Client: How does an antibody grip a mostly helical surface where glutamates, which prefer water, lie among exposed hydrophobic side chains? My target is a glycosyltransferase from Eubacteriales, or possibly one domain of it.

The target sequence: MRSLDMKYSVLMPVYRKENPSYFYRAALSMMKQSVPPDEFVLVCDGPLTEELDAVIRELEETWFEQVKVVRLPENRGI

The starting Fv: VH: EVQLQESGPGLVQPSQSLSITCTVSGFSLNYKGVHWVRQSPGKGLEWLGVIFLVDVTDYNAAFISRLSISKDNSKSQVFFKMNSLQTNDTAIYFCVRPDYKIRAFEYWGQGTLVTVSA VL: DVLMTQTPLSLPVSLGDQASISCRSSQTLLTSKGNNYLEWYLQKPGQSPKLLIYKASNRASGVPDRFSGSGSGTDFTLKISRVEAADLGVYYCFQSYFMELTFGGGTKLEIK

In silico complex, binder last:
Amino acid sequence: MRSLDMKYSVLMPVYRKENPSYFYRAALSMMKQSVPPDEFVLVCDGPLTEELDAVIRELEETWFEQVKVVRLPENRGI
Amino acid sequence: EVQLQESGPGLVQPSQSLSITCTVSGFSLNYKGVHWVRQSPGKGLEWLGVIFLVDVTDYNAAFISRLSISKDNSKSQVFFKMNSLQTNDTAIYFCVRPDYKIRAFEYWGQGTLVTVSA
Amino acid sequence: DVLMTQTPLSLPVSLGDQASISCRSSQTLLTSKGNNYLEWYLQKPGQSPKLLIYKASNRASGVPDRFSGSGSGTDFTLKISRVEAADLGVYYCFQSYFMELTFGGGTKLEIK
């Protein structure tokens, strides 16, 4: 088995001030790798904006079965 | 009812640019992305690219240098532009949306034939 | 890129025959959740492509049960138990797991 065939997980923090377009491009970049992650965990650091929630919903619902969303209560930054 | 409809120029001369408009209804471009696919006699179906809800795009690597996808959410329109057309770009061009429950391309436009000929 | 290889390129049949079309991907399409993101489309002359099968084996709405999809990982098959005239056209497999999304080269189902 080559290293590109290995299963792996990615963890990405998201907070309400995140630029939705840059965030989506970063997530898409991880999914475009030749061996995409088995699990792509979005850790939402407190409540997000409506636009960020919509972007996360599209990631969950569209081509990216690997996406899991973990919503933390209001916390200090991570 | 989800619908997509392409509108394009029909005939284009070599080296010119192609512009196609996809008009959508039954869903909002604020929440759903749109893909582009073409069908040519020599290569069959080819996925060309996608524009997602926040204007993020992704393109087939073979087309990335000459393809641009944009949209106007308020007009329910997606715009496809491809530069430097050649005769092998003759194809039927489709805009397409997945059904998110089944995660497959359920909704296709009728397609628009683009012929590239001197 | 994920290469999608279809065989045969052309499949001549008589009406009423069984037809079988193979699709092989260069990478596994089986996810850790047990889904295979492999689809089959039929394009009849002068029409838009129509979804036949999604997730390797599920028939899309309105698709007759004489169409069946099977396979897992890298090897997939579409079968038509009794070919009808309405089934003639070009069949494409498609992988929807890896960006950039890719079609197979197509299989033309045609009358002998």

Consultant: Buried charges generally need polar partners, while hydrophobic groups need a close fit. Every structure and outcome I describe is computed, not measured. Numbering runs sequentially along each chain, without an antibody scheme. Binder residues carry VH or VL; the others are the target's.

Client: If VH D55R, VH D58T and VL F98I were made, would binding suffer?

Consultant: Yes, predicted binding would suffer. In the starting design, VH D58 in CDR-H2 forms a salt bridge with target K32, VH D55 only grazes R25, and VL F98 rests on P36. The variant has no reliable pose, so explanations are inferences: threonine cannot keep the salt bridge, and arginine may repel R25. The starting design remains the running best.

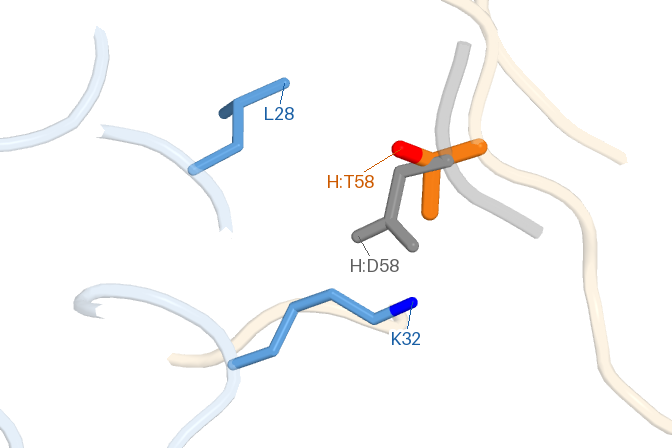
VH D58T beside target L28 and K32, with the old side chain gray, the new one orange and target residues blue. Each close-up shows one of several predicted models, with close polar atoms joined by dashes; the description keeps to bonds found in a majority of the models.

Client: Do VL K33R, N35L and M99E weaken or strengthen the association?

Consultant: They are predicted to weaken it. In CDR-L1, VL K33 hydrogen-bonds to the backbone of target E65, and VL N35 also bonds to E65. VL M99 lies against L28, K32 and F64. The new arrangement is uncertain, but leucine cannot hydrogen-bond through its side chain, and glutamate brings charge to a partly hydrophobic patch.

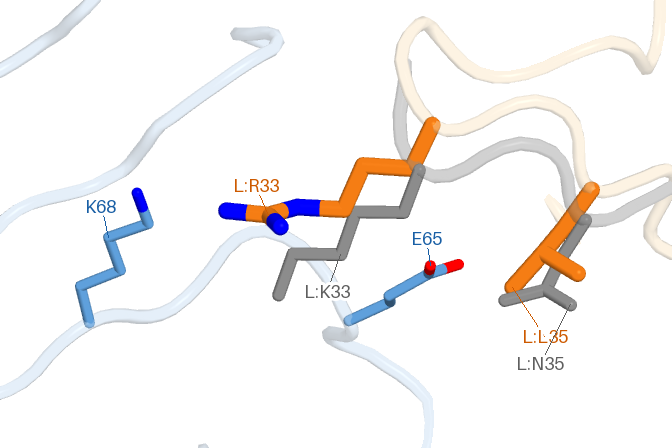
VL K33R and N35L laid onto the earlier pose, with target E65 and K68.

Client: With VH Y31F, VH L53R and VL T31Y, does the binder become less sticky?

Consultant: Yes, less sticky in the prediction. VH Y31 touches target A54, VH L53 nestles against A54, V55 and E58, and VL T31 hydrogen-bonds to E65. No dependable pose emerges. Arginine may suit the small hydrophobic residues poorly despite the acid nearby, and tyrosine may be too long to replace threonine.

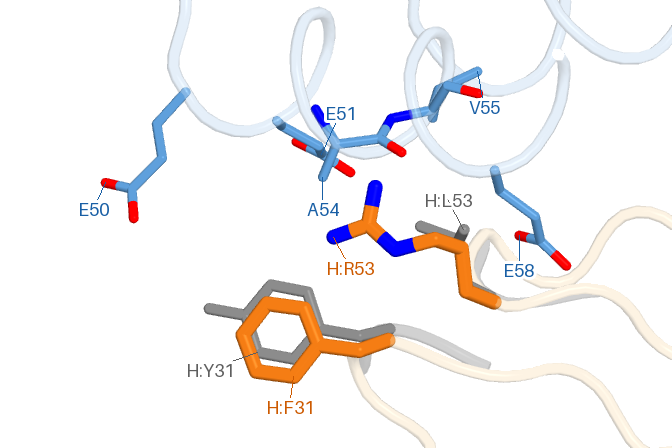
VH L53R and Y31F laid onto the earlier pose, with target E50, E51, A54, V55 and E58.

Client: Are VH F52Y, V56T and P98M an upgrade over the running best?

Consultant: No, a predicted downgrade. VH F52 covers target Y24, L28 and E58, VH V56 meets S21, Y24 and R25, and VH P98 sits against W63. The variant cannot be placed with confidence. Adding hydroxyls to a largely hydrophobic contact could be costly, as could losing proline's constraint on CDR-H3.

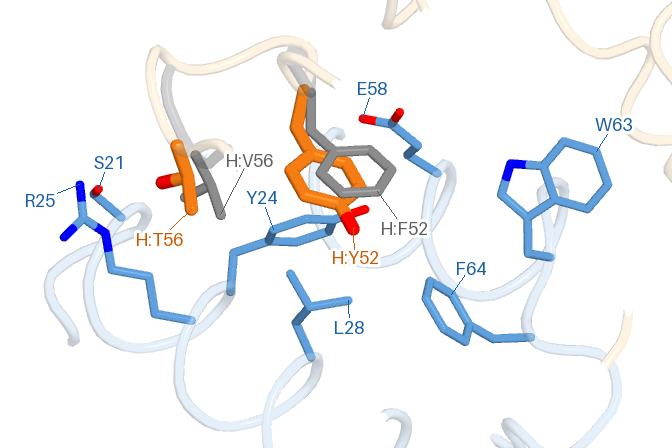
VH V56T and F52Y laid onto the earlier pose, with target Y24, R25, L28 and E58.

Client: Is the variant with VH D58Y, VH Y100H and VL F98Y a stronger binder?

Consultant: No, it is modelled as weaker, with an unresolved pose. VH D58 again loses the charge that pairs with target K32. The ring of VH Y100, which lies on E61 and T62, shrinks, and the ring against P36 gains a hydroxyl. I suspect the salt bridge, but nothing isolates it.

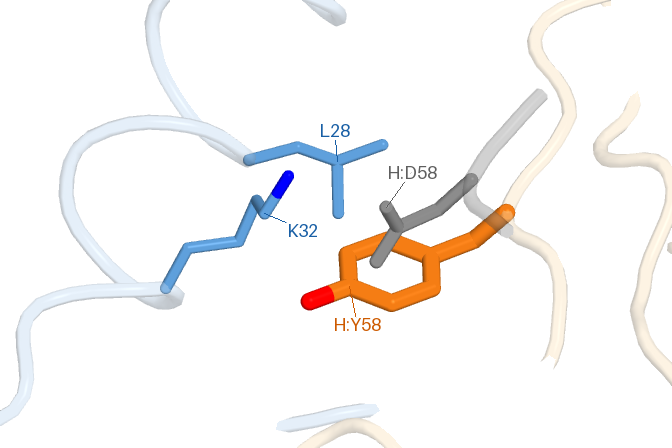
VH D58Y with target L28 and K32.

Client: Would binding suffer with VH L53D and Y100V?

Consultant: Yes, it is expected to suffer. Aspartate replaces leucine's hydrophobic contact with target A54 and V55 and would put a negative charge near E58. Valine would offer E61 and T62 less surface than tyrosine does. Both explanations are tentative, since no pose is trustworthy.

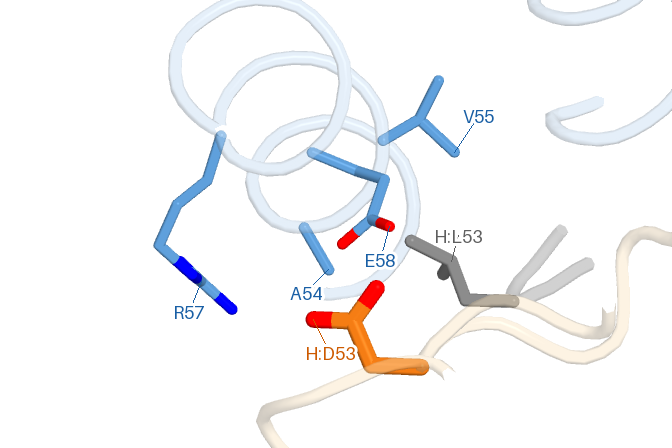
VH L53D with target A54, V55, R57 and E58.

Client: Do VH Y31F and VL S32D loosen or tighten the association?

Consultant: They loosen it in the model, leaving the pose in doubt. VL S32 just brushes target D38, so aspartate could set like charges together. Phenylalanine should still be able to touch A54, so that contact does not explain any cost of losing the VH Y31 hydroxyl.

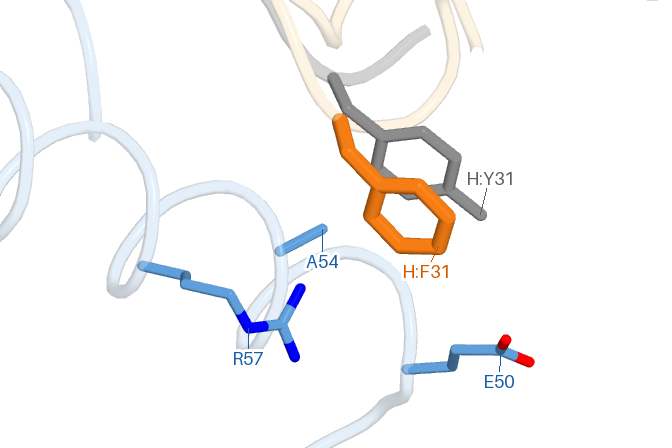
VH Y31F with target E50, A54 and R57.

Client: With VH K101G, VL Y37M and VL S96V, is the binder less sticky?

Consultant: No, it is predicted to be stickier. VL Y37 hydrogen-bonds to target E65; methionine gives up that bond but lies against both F64 and E65. VL positions 96 and 101 lose their packing on W63, and neither lysine nor glycine at VH 101 makes a steady contact. The contacts hardly explain the gain, though glycine may let CDR-H3 settle differently. All three mutations enter the running best.

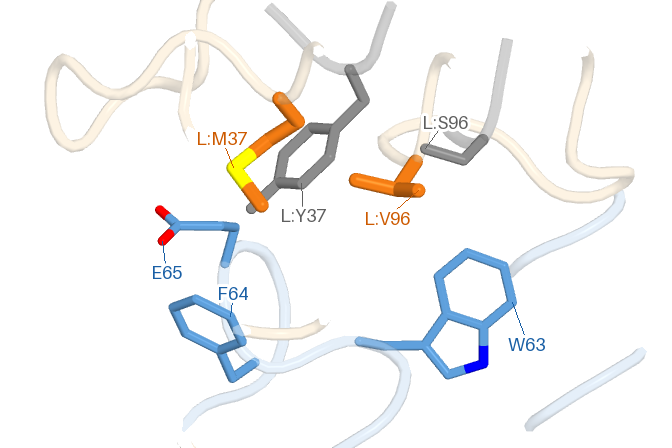
VL Y37M and S96V with target W63, F64 and E65.

Client: Would VH R103F with VL S32A count as an upgrade?

Consultant: No, a large predicted downgrade, with no credible pose. VH R103 in CDR-H3 hydrogen-bonds to the backbone of target E60, E61 and T62, near a helix end where carbonyls welcome a positive donor. Phenylalanine supplies neither charge nor donors. That seems likelier to matter than the faint contact of VL S32 with D38.

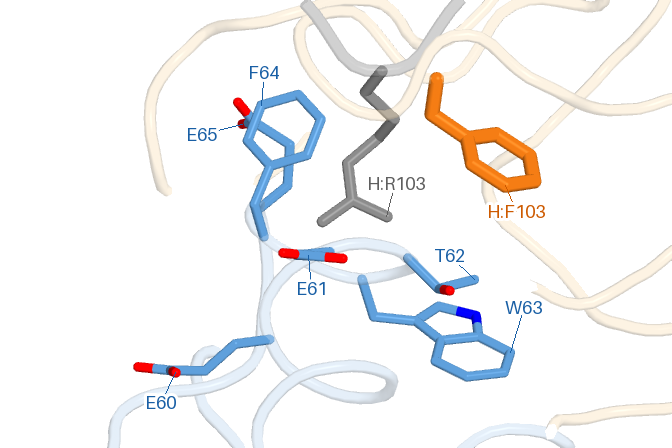
VH R103F with target E60 through E65.

Client: Do VH V54A and VL N35Q make a stronger binder?

Consultant: No, a far weaker one by prediction. VH V54 packs against target S21 and Y24, and alanine has less reach. Glutamine keeps the amide that VL N35 offers E65, but its extra length may misplace it. Without a settled pose, I cannot separate these effects.

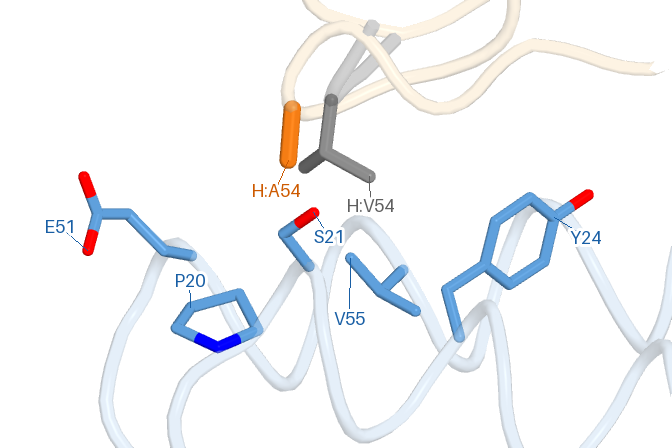
VH V54A with target P20, S21, Y24 and V55.

Client: If VH L53M, VH V56P and VL F98W were made, would binding suffer?

Consultant: Yes, severely, according to the model, which finds no convincing placement. Methionine trades the branched shape against target A54 and V55 for a flexible chain. Proline may distort CDR-H2 where VH V56 meets Y24 and R25, and tryptophan may crowd P36. Staying hydrophobic is apparently not enough.

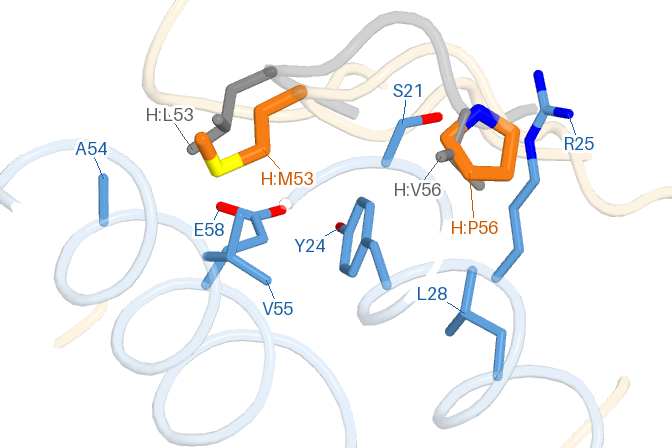
VH L53M and V56P with target Y24, R25, A54, V55 and E58.

Client: Does pairing VH V54A with VL M99L weaken or strengthen the association?

Consultant: It greatly weakens the computed association and leaves the pose undetermined. Alanine again trims the side chain facing target S21 and Y24. VL M99 now lies against K32 and W63, where branched leucine may fit poorly. VH V54A recurs in large losses, which is suggestive, but it never appears alone.

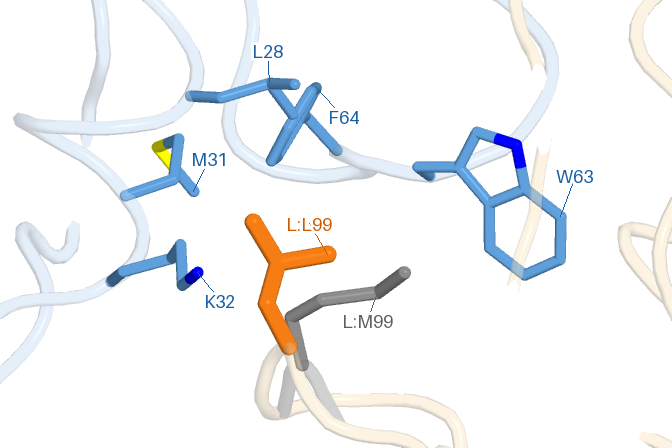
VL M99L with target L28, M31, K32, W63 and F64.

Client: Do VH L53P, VH Y100K and VL S32D make the binder less sticky?

Consultant: Yes, the prediction is less sticky. Proline still touches target E58 but loses the backbone hydrogen bond to it, along with the packing on A54 and V55. Lysine scarcely reaches E61, where tyrosine packs, and VH R103 loses its bond to the E60 backbone. VL D32 gains a salt bridge with K7 but sits near the like-charged D38. The new ion pair seems unable to repay the losses.

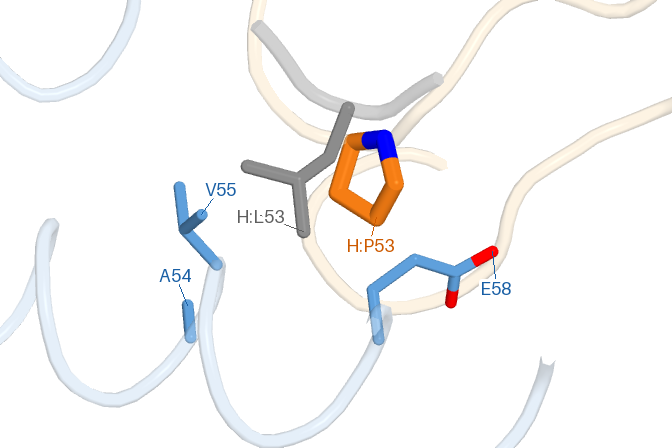
VH L53P with target A54, V55 and E58.

Client: Are VH L53I, V54L and R103K an upgrade?

Consultant: Yes, a predicted upgrade. VH I53 keeps leucine's packing and backbone bond to target E58 while also reaching Y24. VH L54 shifts from S21 and Y24 to P20 and E51. VH K103 retains arginine's charge, though of the backbone bonds only that to T62 survives. Better hydrophobic fit in CDR-H2 may outweigh that loss. This variant becomes the running best.

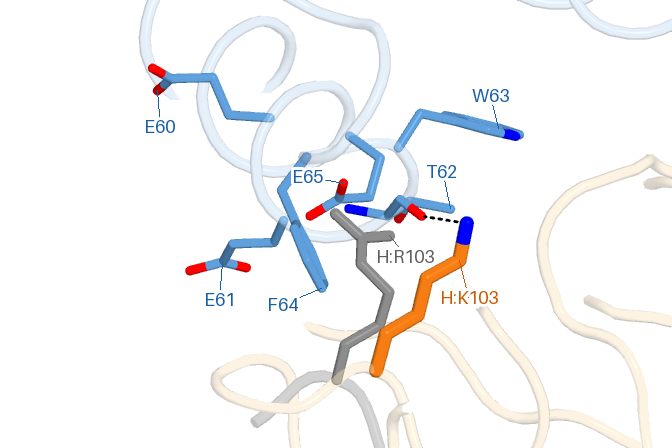
VH R103K with target E60 through E65.

Client: Is the VH K32L and VL T31S variant a stronger binder?

Consultant: Yes, it is modelled as stronger. VH K32 in CDR-H1 gives up its salt bridge with target E61, and leucine packs against T62. VL S31 keeps threonine's hydrogen bond to E65. Elsewhere, VH H35 gains packing on W63, VH K103 switches its backbone bond from T62 to E60, and VL K33 loses one to F64. Packing may be worth more here than that ion pair. Both mutations carry forward.

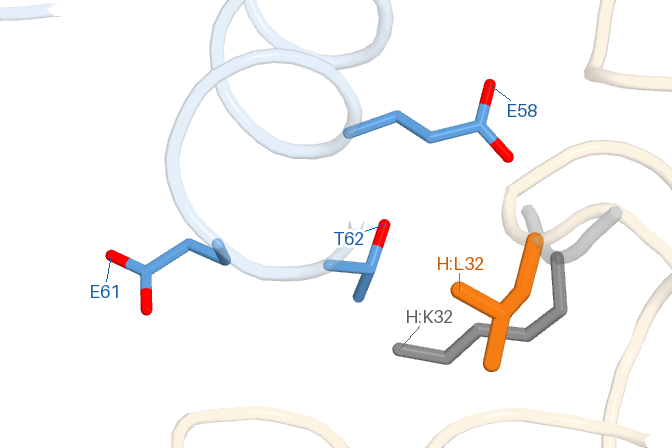
VH K32L with target E58, E61 and T62.

Client: Would VH Y100N, VL S32K and VL M37H hurt binding?

Consultant: Yes, predicted binding falls sharply, with no reliable pose. VH Y100 by now spans target R57, E61 and T62, which asparagine could hardly cover. Histidine changes the shape of VL M37 against E65. Lysine might attract D38 and E39, which VL S32 skims, but target K7 and K68 are nearby too.

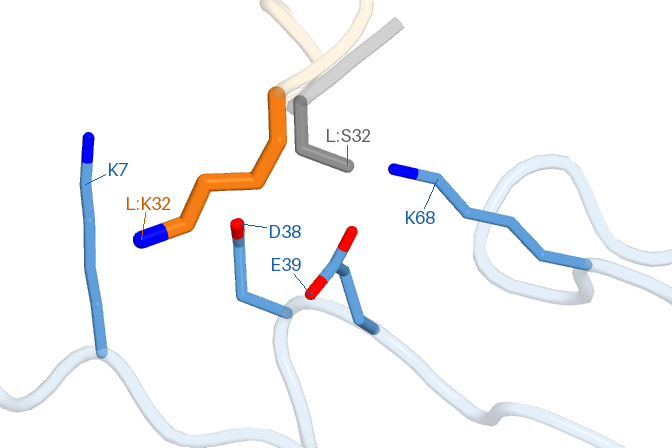
VL S32K laid onto the earlier pose, with target K7, D38, E39 and K68.

Client: Do VH I102R, VL V96S and VL M99A weaken or strengthen the association?

Consultant: They are predicted to strengthen it. VL A99 keeps methionine's contacts with target K32 and F64 but releases W63. VH K103 gains packing on W63 and F64, and VH D58 on L28, so alanine may allow closer seating. VL 96 returns to serine, still only grazing W63. VH 102 has no steady contact before or after, though arginine could complement the acidic surface. All three are kept.

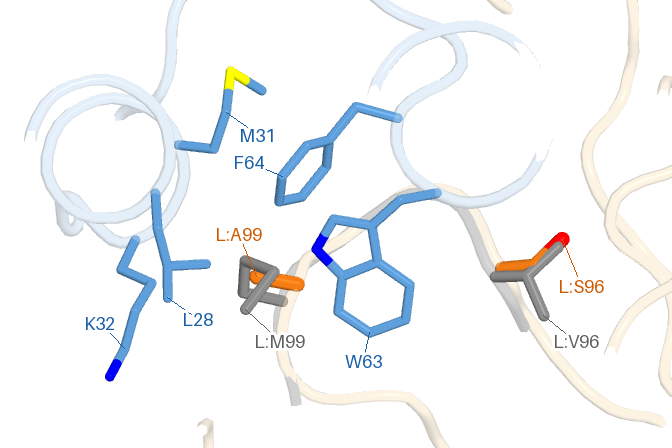
VL M99A and V96S with target L28, M31, K32, W63 and F64.

Client: Which design is best overall?

Consultant: That last variant, with a confidently modelled interface and far better predicted binding than the start. It carries VH K32L, L53I, V54L, K101G, I102R and R103K, plus VL T31S, Y37M and M99A.

The final sequence: VH: EVQLQESGPGLVQPSQSLSITCTVSGFSLNYLGVHWVRQSPGKGLEWLGVIFILDVTDYNAAFISRLSISKDNSKSQVFFKMNSLQTNDTAIYFCVRPDYGRKAFEYWGQGTLVTVSA VL: DVLMTQTPLSLPVSLGDQASISCRSSQTLLSSKGNNMLEWYLQKPGQSPKLLIYKASNRASGVPDRFSGSGSGTDFTLKISRVEAADLGVYYCFQSYFAELTFGGGTKLEIK

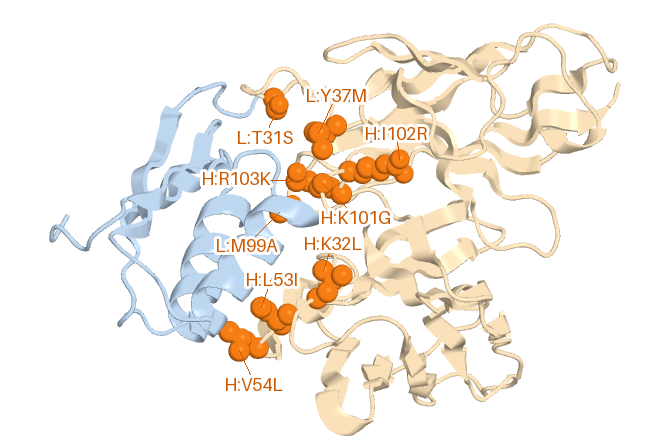
The final complex, with the target pale blue, the binder pale orange and side chains that differ from the start as orange spheres.

Client: So what does this target want from a binder?

Consultant: The predictions favor hydrophobic CDR-H2 side chains against the target's helices: VH F52, I53, L54 and V56 over P20, Y24, L28, A54 and V55. Target E58 takes backbone hydrogen bonds from VH G33 and I53, while W63 is enclosed by VH H35, V50, F52 and K103 and VL L101.

They favor an acid at VH 58 for target K32, leucine at VH 32 for T62, tyrosine at VH 100 along the helix, glycine at VH 101 bonding to the E61 backbone, and a positive donor at VH 103 for the E60 backbone and E65. Target E65 also takes hydrogen bonds from VL S31 and N35 and packs against VL M37. Phenylalanine at VL 98 suits P36, and alanine suffices at VL 99.

They disfavor charge or proline at VH 53, alanine at VH 54, a neutral residue at VH 58 or 103, and replacing VH Y100 or VL S32, N35 or F98 with the alternatives tried. Because every variant combines mutations, each single-position preference remains an inference.